Reading substitutions in a nanobody against 7-carboxy-7-deazaguanine synthase

The target is a bacterial 7-carboxy-7-deazaguanine synthase: MKNNGRLLVCETFRSIQGESSYAGYPCFFIRLTGCNLRCTYCDTVYAYEGGQETEIEALIDDATGSGLGLVEVTGGEPLLQENAFILISGLADEGFKVLVETNGSRDISKLDKRCVAIIDIKTPGSGMAGRMDFGILKRLRKQDEIKFVITSPDDYVWSKGVIKEYGLKEERVLFSPSTGAVKPEDLAGWMLDDGLSVRLNLQIHKYIFSDRRGV

The starting nanobody, numbered sequentially along its chain, is: QVQLVESGGALVQPGGSLRLSCAASGFTVSKAVMRWYRQAPGKEREWVAAIFPDIGELTYEDSVKGRFTISRDDARNTVYLQMNSLKPEDTAVYYCAASPILRGLFSGRTDGYRHWGQGTQVTVSS

Here is the predicted structure of the unmutated complex.
């Protein structure tokens, strides 16, 4: 099938994947413009607007030119753009391992089965929990991962409740401490005290590169 | 100038094995994304396997995983596709493709991203 679609693209870059089961691997990032949420802890506010219209085939060529086999499609919220689904399938058709970071407010049923979705479930501390469609948790695919950004002890308790209510496999769940709000050692302590099998997600790239944009 | 020459295609019985070779000139295979594609009669060309330069990551289309192995011989500047447990549905013309790495991530270059060989016929029949 010929792929003539376009996407509004904030940036593309090579870096180290800082999160998920793919943490530590070199990764090519495609950050799409636009987001339907305004989370209190968002560190990519610059992706809400702007960007450049870019052909899907040009993005696949750019990914190939990076020399990296791991690609992440992220944003803002990449699934706001319908052509993101076409890009994801096109990347998979060229032999890339594709990660998609999404806030879970969009239907993921059209995602190519070959990709891995990293779904950011918005906690009350995000200010966006009321905007979440929790039905997405009943439609998770086996390969998908679930992330909670923990901004407080209340978020931690709330997130445990979501895990229990929806029967989420803890092995596929990540807890990220919100920078400046929750110390990693405190979150780790809570997880150990409670005996959780949830993984601690420390955003390795921020440790390596600090708060540099496009890393 | 980039040239790719595939060889090794043959007629084989189901369950058999073949090794395809893709001899490259005009660039270094260890500095390129090297891919194998195949095209069966009446079908679109499809990706089969890839080897990426930086970490040498290998990726495979689902139907060939465990049966096919892509590899690279830097001294001979050649990429191979070892095909085991061949099935009739593997019958196709197999193409080697090269995408030499362009320095930096500063442009959406399109020149030379897919340099193709002429293909080699693999036929699996009882």

Every structure and binding outcome here is computed, and none has been measured.

We begin with V33T, in the binder's CDR1, and predicted affinity falls sharply. In the starting design, our current lead, V33 rests against target T64. Threonine has nearly the shape of valine but trades a methyl group for a hydroxyl, and the candidate can no longer be placed on the target with confidence. Since size hardly changes, the likely cost is the added polarity.

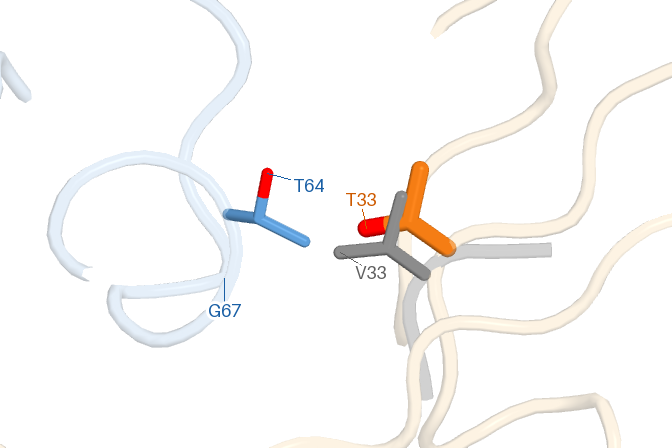
V33T beside target T64 and G67, with the old side chain gray, the new one orange and the target's residues blue. Throughout, dashed lines are the polar contacts of just the one model drawn; only those that persist from model to model count as bonds in the text.

The candidate P53V/I101P alters CDR2 and CDR3, and computed binding stays about level. Both original residues lie against target G67, while neither replacement keeps a stable contact. The nanobody shifts: its V33 moves from target T64 to G67, and its R35 loses a hydrogen bond to T64. Meanwhile, binder D54 gains a hydrogen bond to the backbone of target G69, and binder I55 meets target Y25. Gains may offset losses, and the current lead is retained.

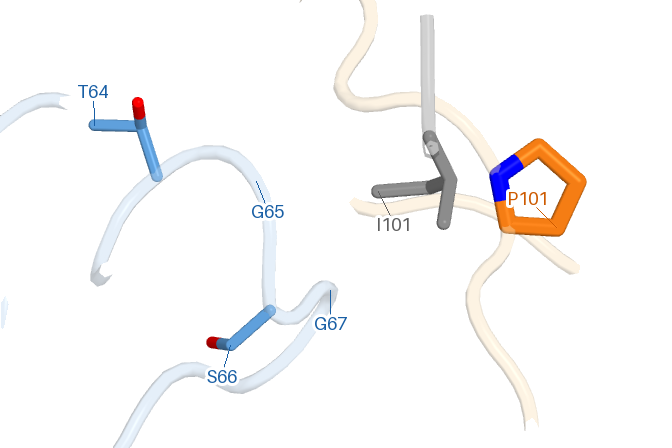
I101P with target T64, G65, S66 and G67.

With E57D/T59V, both in CDR2, computed binding goes down steeply. Binder E57 only grazes target G69, whereas T59 forms a hydrogen bond to the backbone of target G95. Aspartate shortens the first side chain, valine removes the hydroxyl of the second, and no reliable complex emerges. The missing hydroxyl is a natural suspect, but the pair cannot separate the two effects.

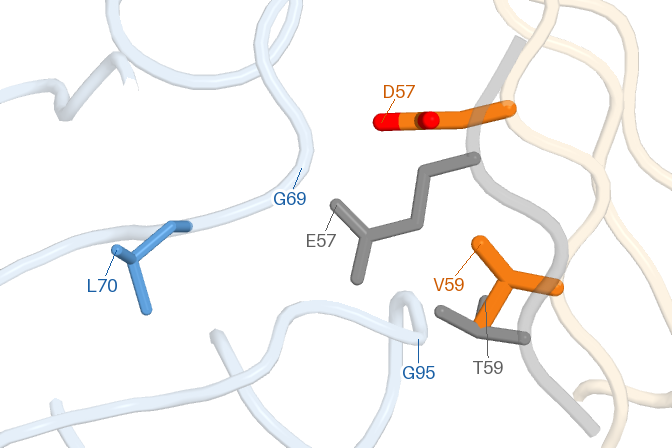
E57D/T59V near target G69, L70 and G95.

R35H, in CDR1, is expected to reduce affinity greatly. The arginine hydrogen-bonds to target T64 and to the backbone of target E94, linking two helical stretches. Histidine is shorter and mostly uncharged, so it probably cannot span the same gap. The candidate's position on the target becomes uncertain.

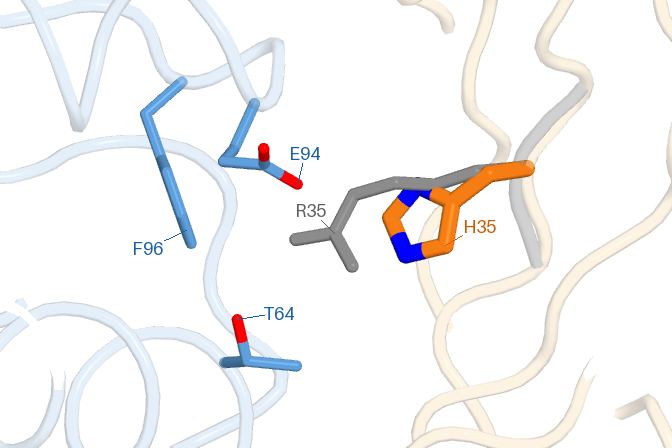
R35H laid onto the earlier design's pose, with target T64, E94 and F96.

Taken alone, the CDR3 substitution I101P makes a poorer predicted binder. The isoleucine lies against target G67, and with proline there is no dependable binding arrangement. Proline offers less reach and restricts the loop's backbone, either of which could matter. The same substitution was tolerated alongside P53V, where the nanobody shifted, so its cost seems to depend on context.

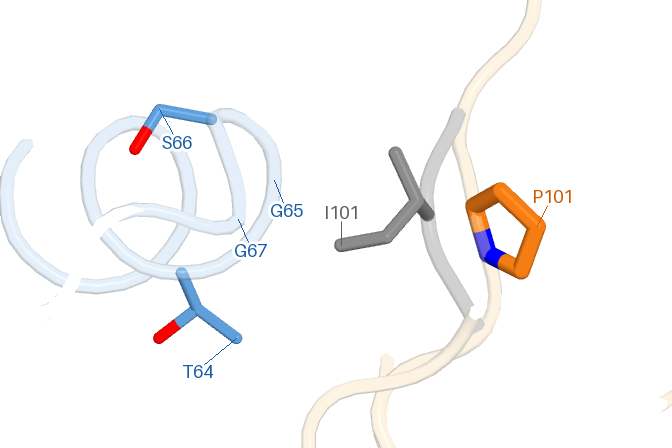
I101P overlaid on the earlier design's pose, beside target T64 through G67.

L102F/S107F puts two aromatic rings into CDR3, and predicted affinity falls a long way. Binder L102 only brushes target G65, and S107 does the same at target D62. A light contact can look like room for a larger side chain, yet this candidate finds no convincing fit. Crowding or an altered loop shape is plausible, although we cannot assign it to either phenylalanine.

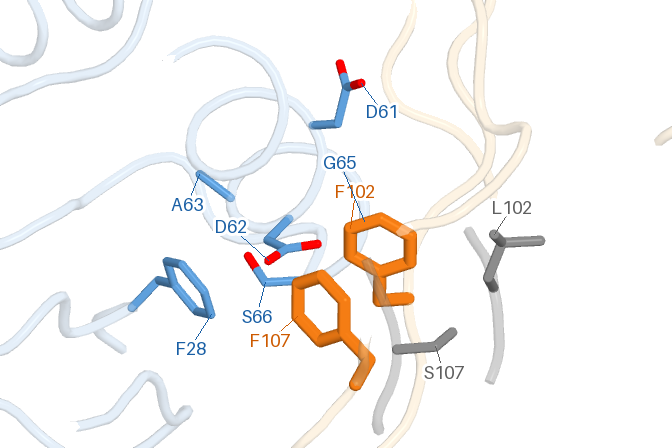
L102F/S107F laid onto the earlier design's pose, near target F28, D62, G65 and S66.

After R114S, in the binder's CDR3, computed binding goes far down. The arginine forms a salt bridge with target E94. Serine has neither the charge nor the length for that, and the complex is no longer predicted with confidence. This suggests that pairing with the glutamate is an important anchor.

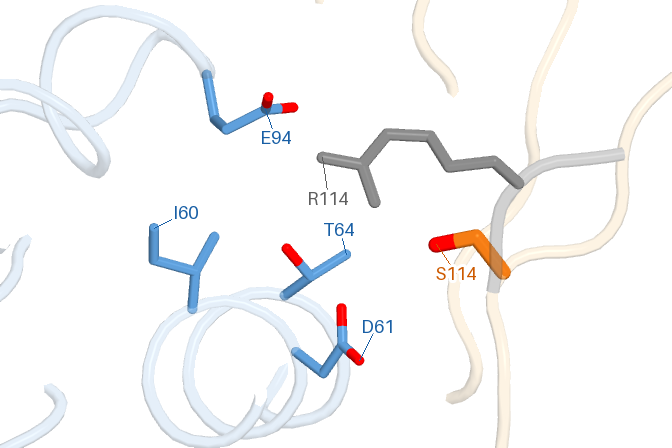
Binder R114S with target I60, D61, T64 and E94.

Returning to CDR1, V33Y gives a much poorer predicted binder. A large ring replaces the compact valine against target T64, and no trustworthy placement results. Tyrosine is probably too bulky here. Read beside V33T, it suggests that the position is sensitive to both size and polarity.

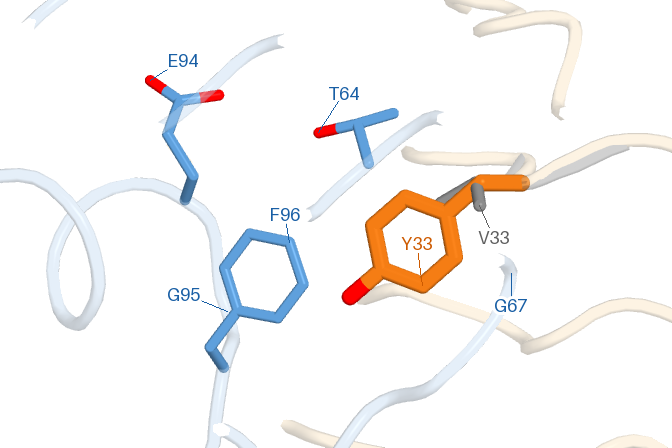
V33Y overlaid on the earlier design's pose, among target T64, G67, E94, G95 and F96.

The pair V33L/L105V, in CDR1 and CDR3, is expected to reduce affinity severely. In the current lead, V33 sits on target T64 and L105 scarcely reaches target R14; the candidate has no well-defined binding mode. Leucine keeps position 33 nonpolar, so valine's particular shape may matter too. That inference is tentative, because L105V could also contribute.

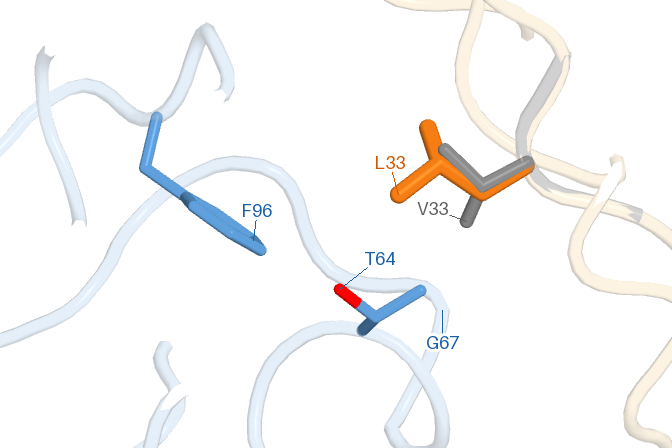
V33L laid onto the earlier design's pose, with target T64, G67 and F96.

With Y113M, in the binder's CDR3, predicted affinity rises, and this candidate becomes the current lead. Neither the tyrosine nor the methionine holds a lasting contact with the target, so the contacts do not explain the gain. A flexible side chain might suit the loop better than a rigid ring, but that is conjecture.

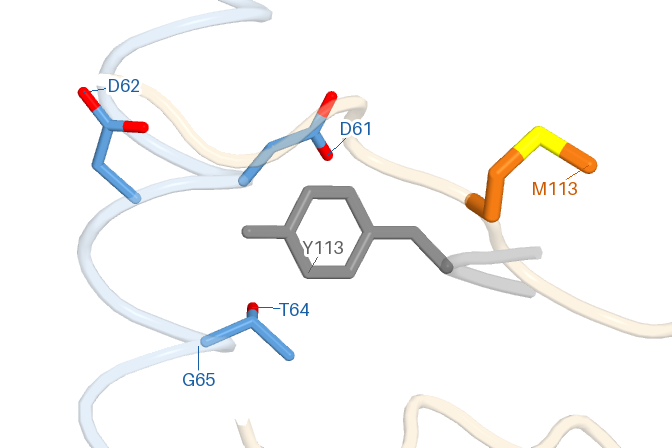
Binder Y113M near target D61, D62, T64 and G65.

Adding S99K to CDR3 of this new lead sends computed binding down sharply. The serine only skims target T64, while the lysine presses against it and forms a salt bridge with target D61. On contacts alone we would guess the opposite result. Perhaps fitting a long, charged side chain here, and stripping away its water, costs more than the new interactions return.

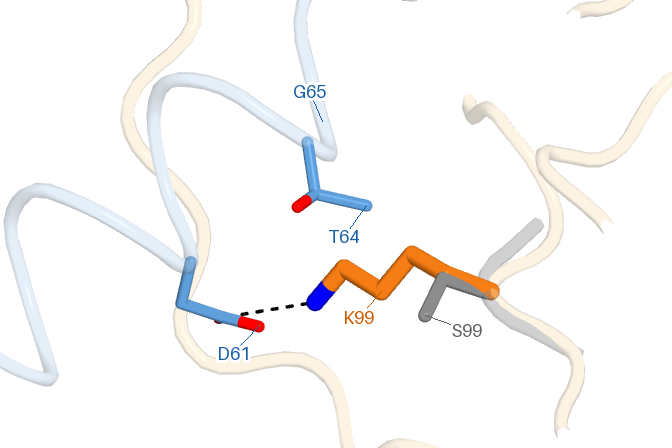
S99K with target D61, T64 and G65.

For F106G, also in CDR3, predicted affinity falls. The phenylalanine lies against target F28, whereas glycine leaves only glancing contact with target F13 and R14. Losing the packing between aromatic residues is a reasonable explanation, and glycine may also loosen the loop. The current lead keeps F106.

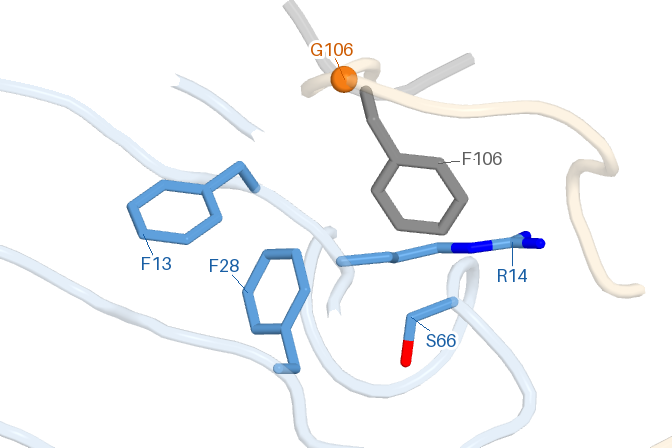
F106G among target F13, R14, F28 and S66.

G112Y, further along CDR3, yields a far poorer predicted binder. Glycine hardly meets target D61, while tyrosine hydrogen-bonds to its backbone and rests against target D61, T64 and G65. However, the nanobody shifts, and its framework residue Y37 loses its packing against target E94. The ring seems to gain local contacts at the expense of the overall fit.

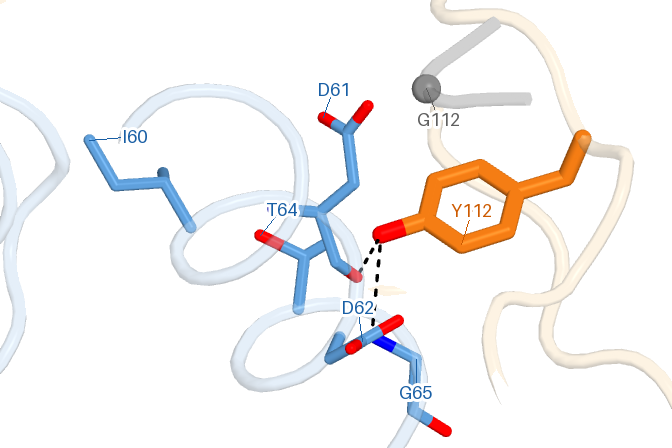
G112Y near target D61, T64 and G65, with the old binder laid onto the new pose.

The CDR3 pair T110G/M113K is expected to enhance affinity, and it is carried forward as the current lead. The backbone of binder T110 hydrogen-bonds to target D62, whereas G110 makes a backbone-to-backbone hydrogen bond with target G65. Binder K113 forms a salt bridge with target D61, where methionine had no stable partner. The backbone of binder G108 also gains a hydrogen bond to target R14.

Glycine may let the loop settle differently while lysine complements an acidic surface, but neither substitution is tested alone. Recall that S99K also reaches target D61: the value of a salt bridge appears to depend on where it comes from.

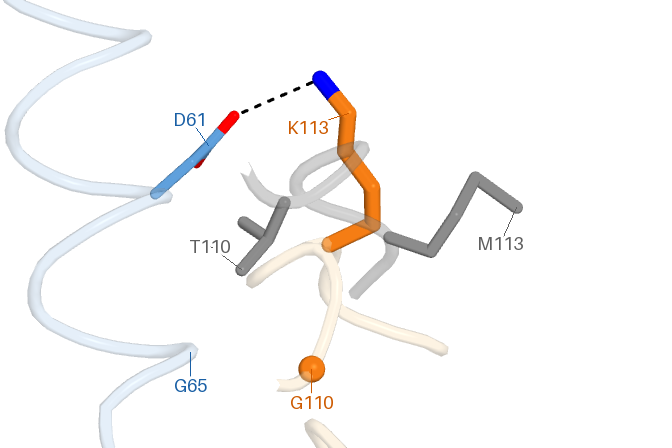
T110G/M113K with target D61 and G65, the old binder laid onto the new pose.

When P53V is made by itself in CDR2 of this lead, computed binding goes down. Proline rests on target G67, and valine finds no lasting contact. The nanobody shifts, bringing its V33, F52 and D54 against target G67, G95 and L68, respectively. In exchange, binder V33 and R35 let go of target T64, and binder I101 leaves target G65. P53V/I101P caused a similar departure from T64 at no net cost, so the compensation is apparently less complete in this setting.

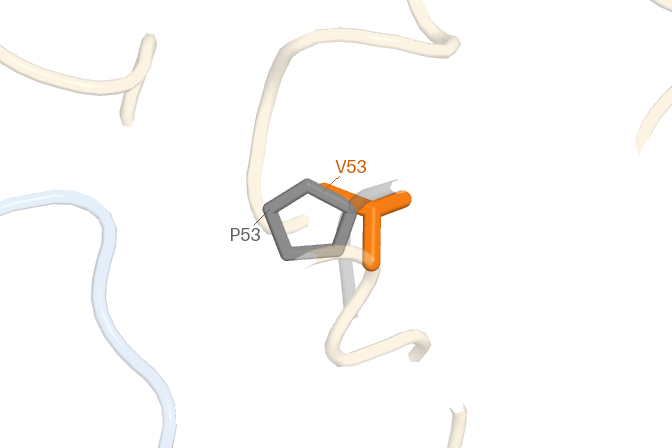
P53V with the old binder laid onto the new pose and no target residue close enough to draw.

R109N, in CDR3, makes predicted affinity fall steeply. The arginine only lightly contacts target T12, R14, F28, D62 and G65, and asparagine holds none of these steadily. The effect also spreads: binder G110 loses its backbone bond to target G65, and binder K113 its salt bridge to target D61. R109 may therefore support the loop shape that lets its neighbors engage.

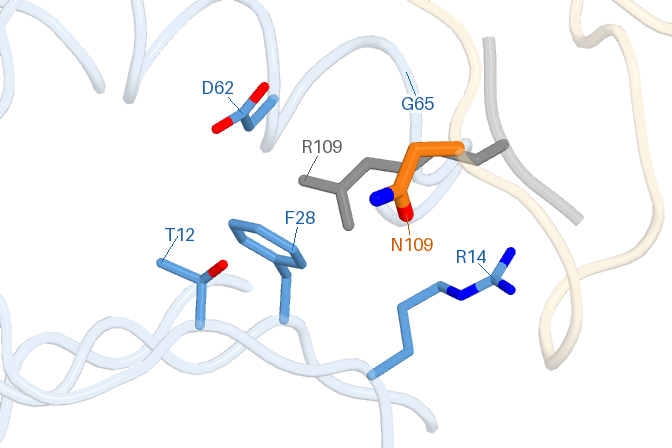
R109N among target T12, R14, F28, D62 and G65.

With V33T/R35I in CDR1, the candidate is a much poorer predicted binder. The substitutions put a hydroxyl where valine meets target T64 and remove the arginine that hydrogen-bonds to target T64 and E94. No credible docking arrangement remains. This agrees with the single substitutions at both positions, but because V33T was already damaging alone, it says little about isoleucine itself.

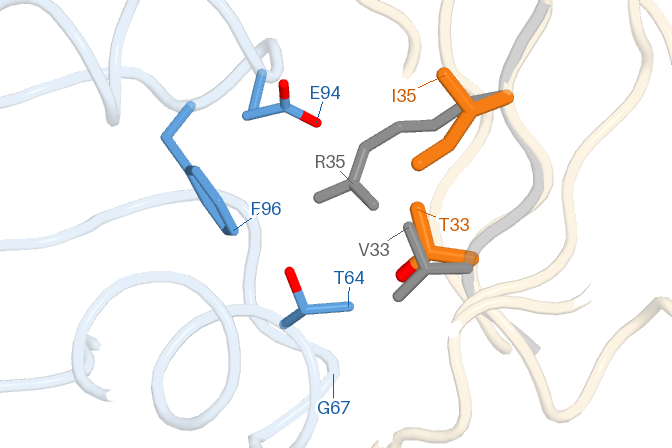
V33T/R35I overlaid on the earlier design's pose, with target T64, G67, E94 and F96.

The best design overall differs from the start by T110G/Y113K, position 113 having passed through methionine. It is a far better predicted binder than the starting nanobody, and its interface is modelled with confidence.

Its sequence is: QVQLVESGGALVQPGGSLRLSCAASGFTVSKAVMRWYRQAPGKEREWVAAIFPDIGELTYEDSVKGRFTISRDDARNTVYLQMNSLKPEDTAVYYCAASPILRGLFSGRGDGKRHWGQGTQVTVSS

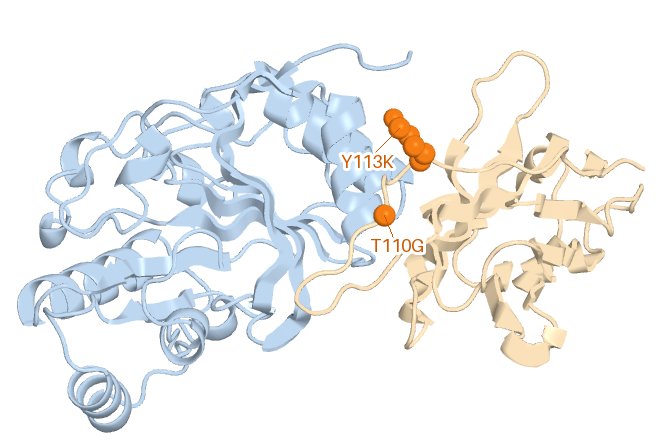
The whole final complex, with the target pale blue, the binder pale orange and the side chains that differ from the start as orange spheres.

The predictions favor a binder that holds target T64 and E94 together with the loops beside them. That means a compact, nonpolar valine at binder position 33, a long hydrogen-bond donor like R35, and a positive residue like binder R114 opposite target E94. From the framework, Y37 hydrogen-bonds to that glutamate and W47 covers target D93 through G95, while F52 in CDR2 lies on target L68, G69 and F96, although none of these aromatic residues is varied here. Binder P53 and I101 provide nonpolar surface against target G67, and T59 offers a hydrogen bond to the backbone of target G95.

In CDR3, the predictions favor glycine at 110 together with lysine at 113, engaging target G65 and D61, with R109 and the aromatic F106 retained. They disfavor polar or larger residues at binder position 33, shorter replacements for the arginines at 35, 109 and 114, and added bulk at 99, at 112, or at 102 and 107 together. Extra contacts alone do not ensure higher predicted affinity, and they appear most useful when the existing hold on target T64 and E94 is preserved.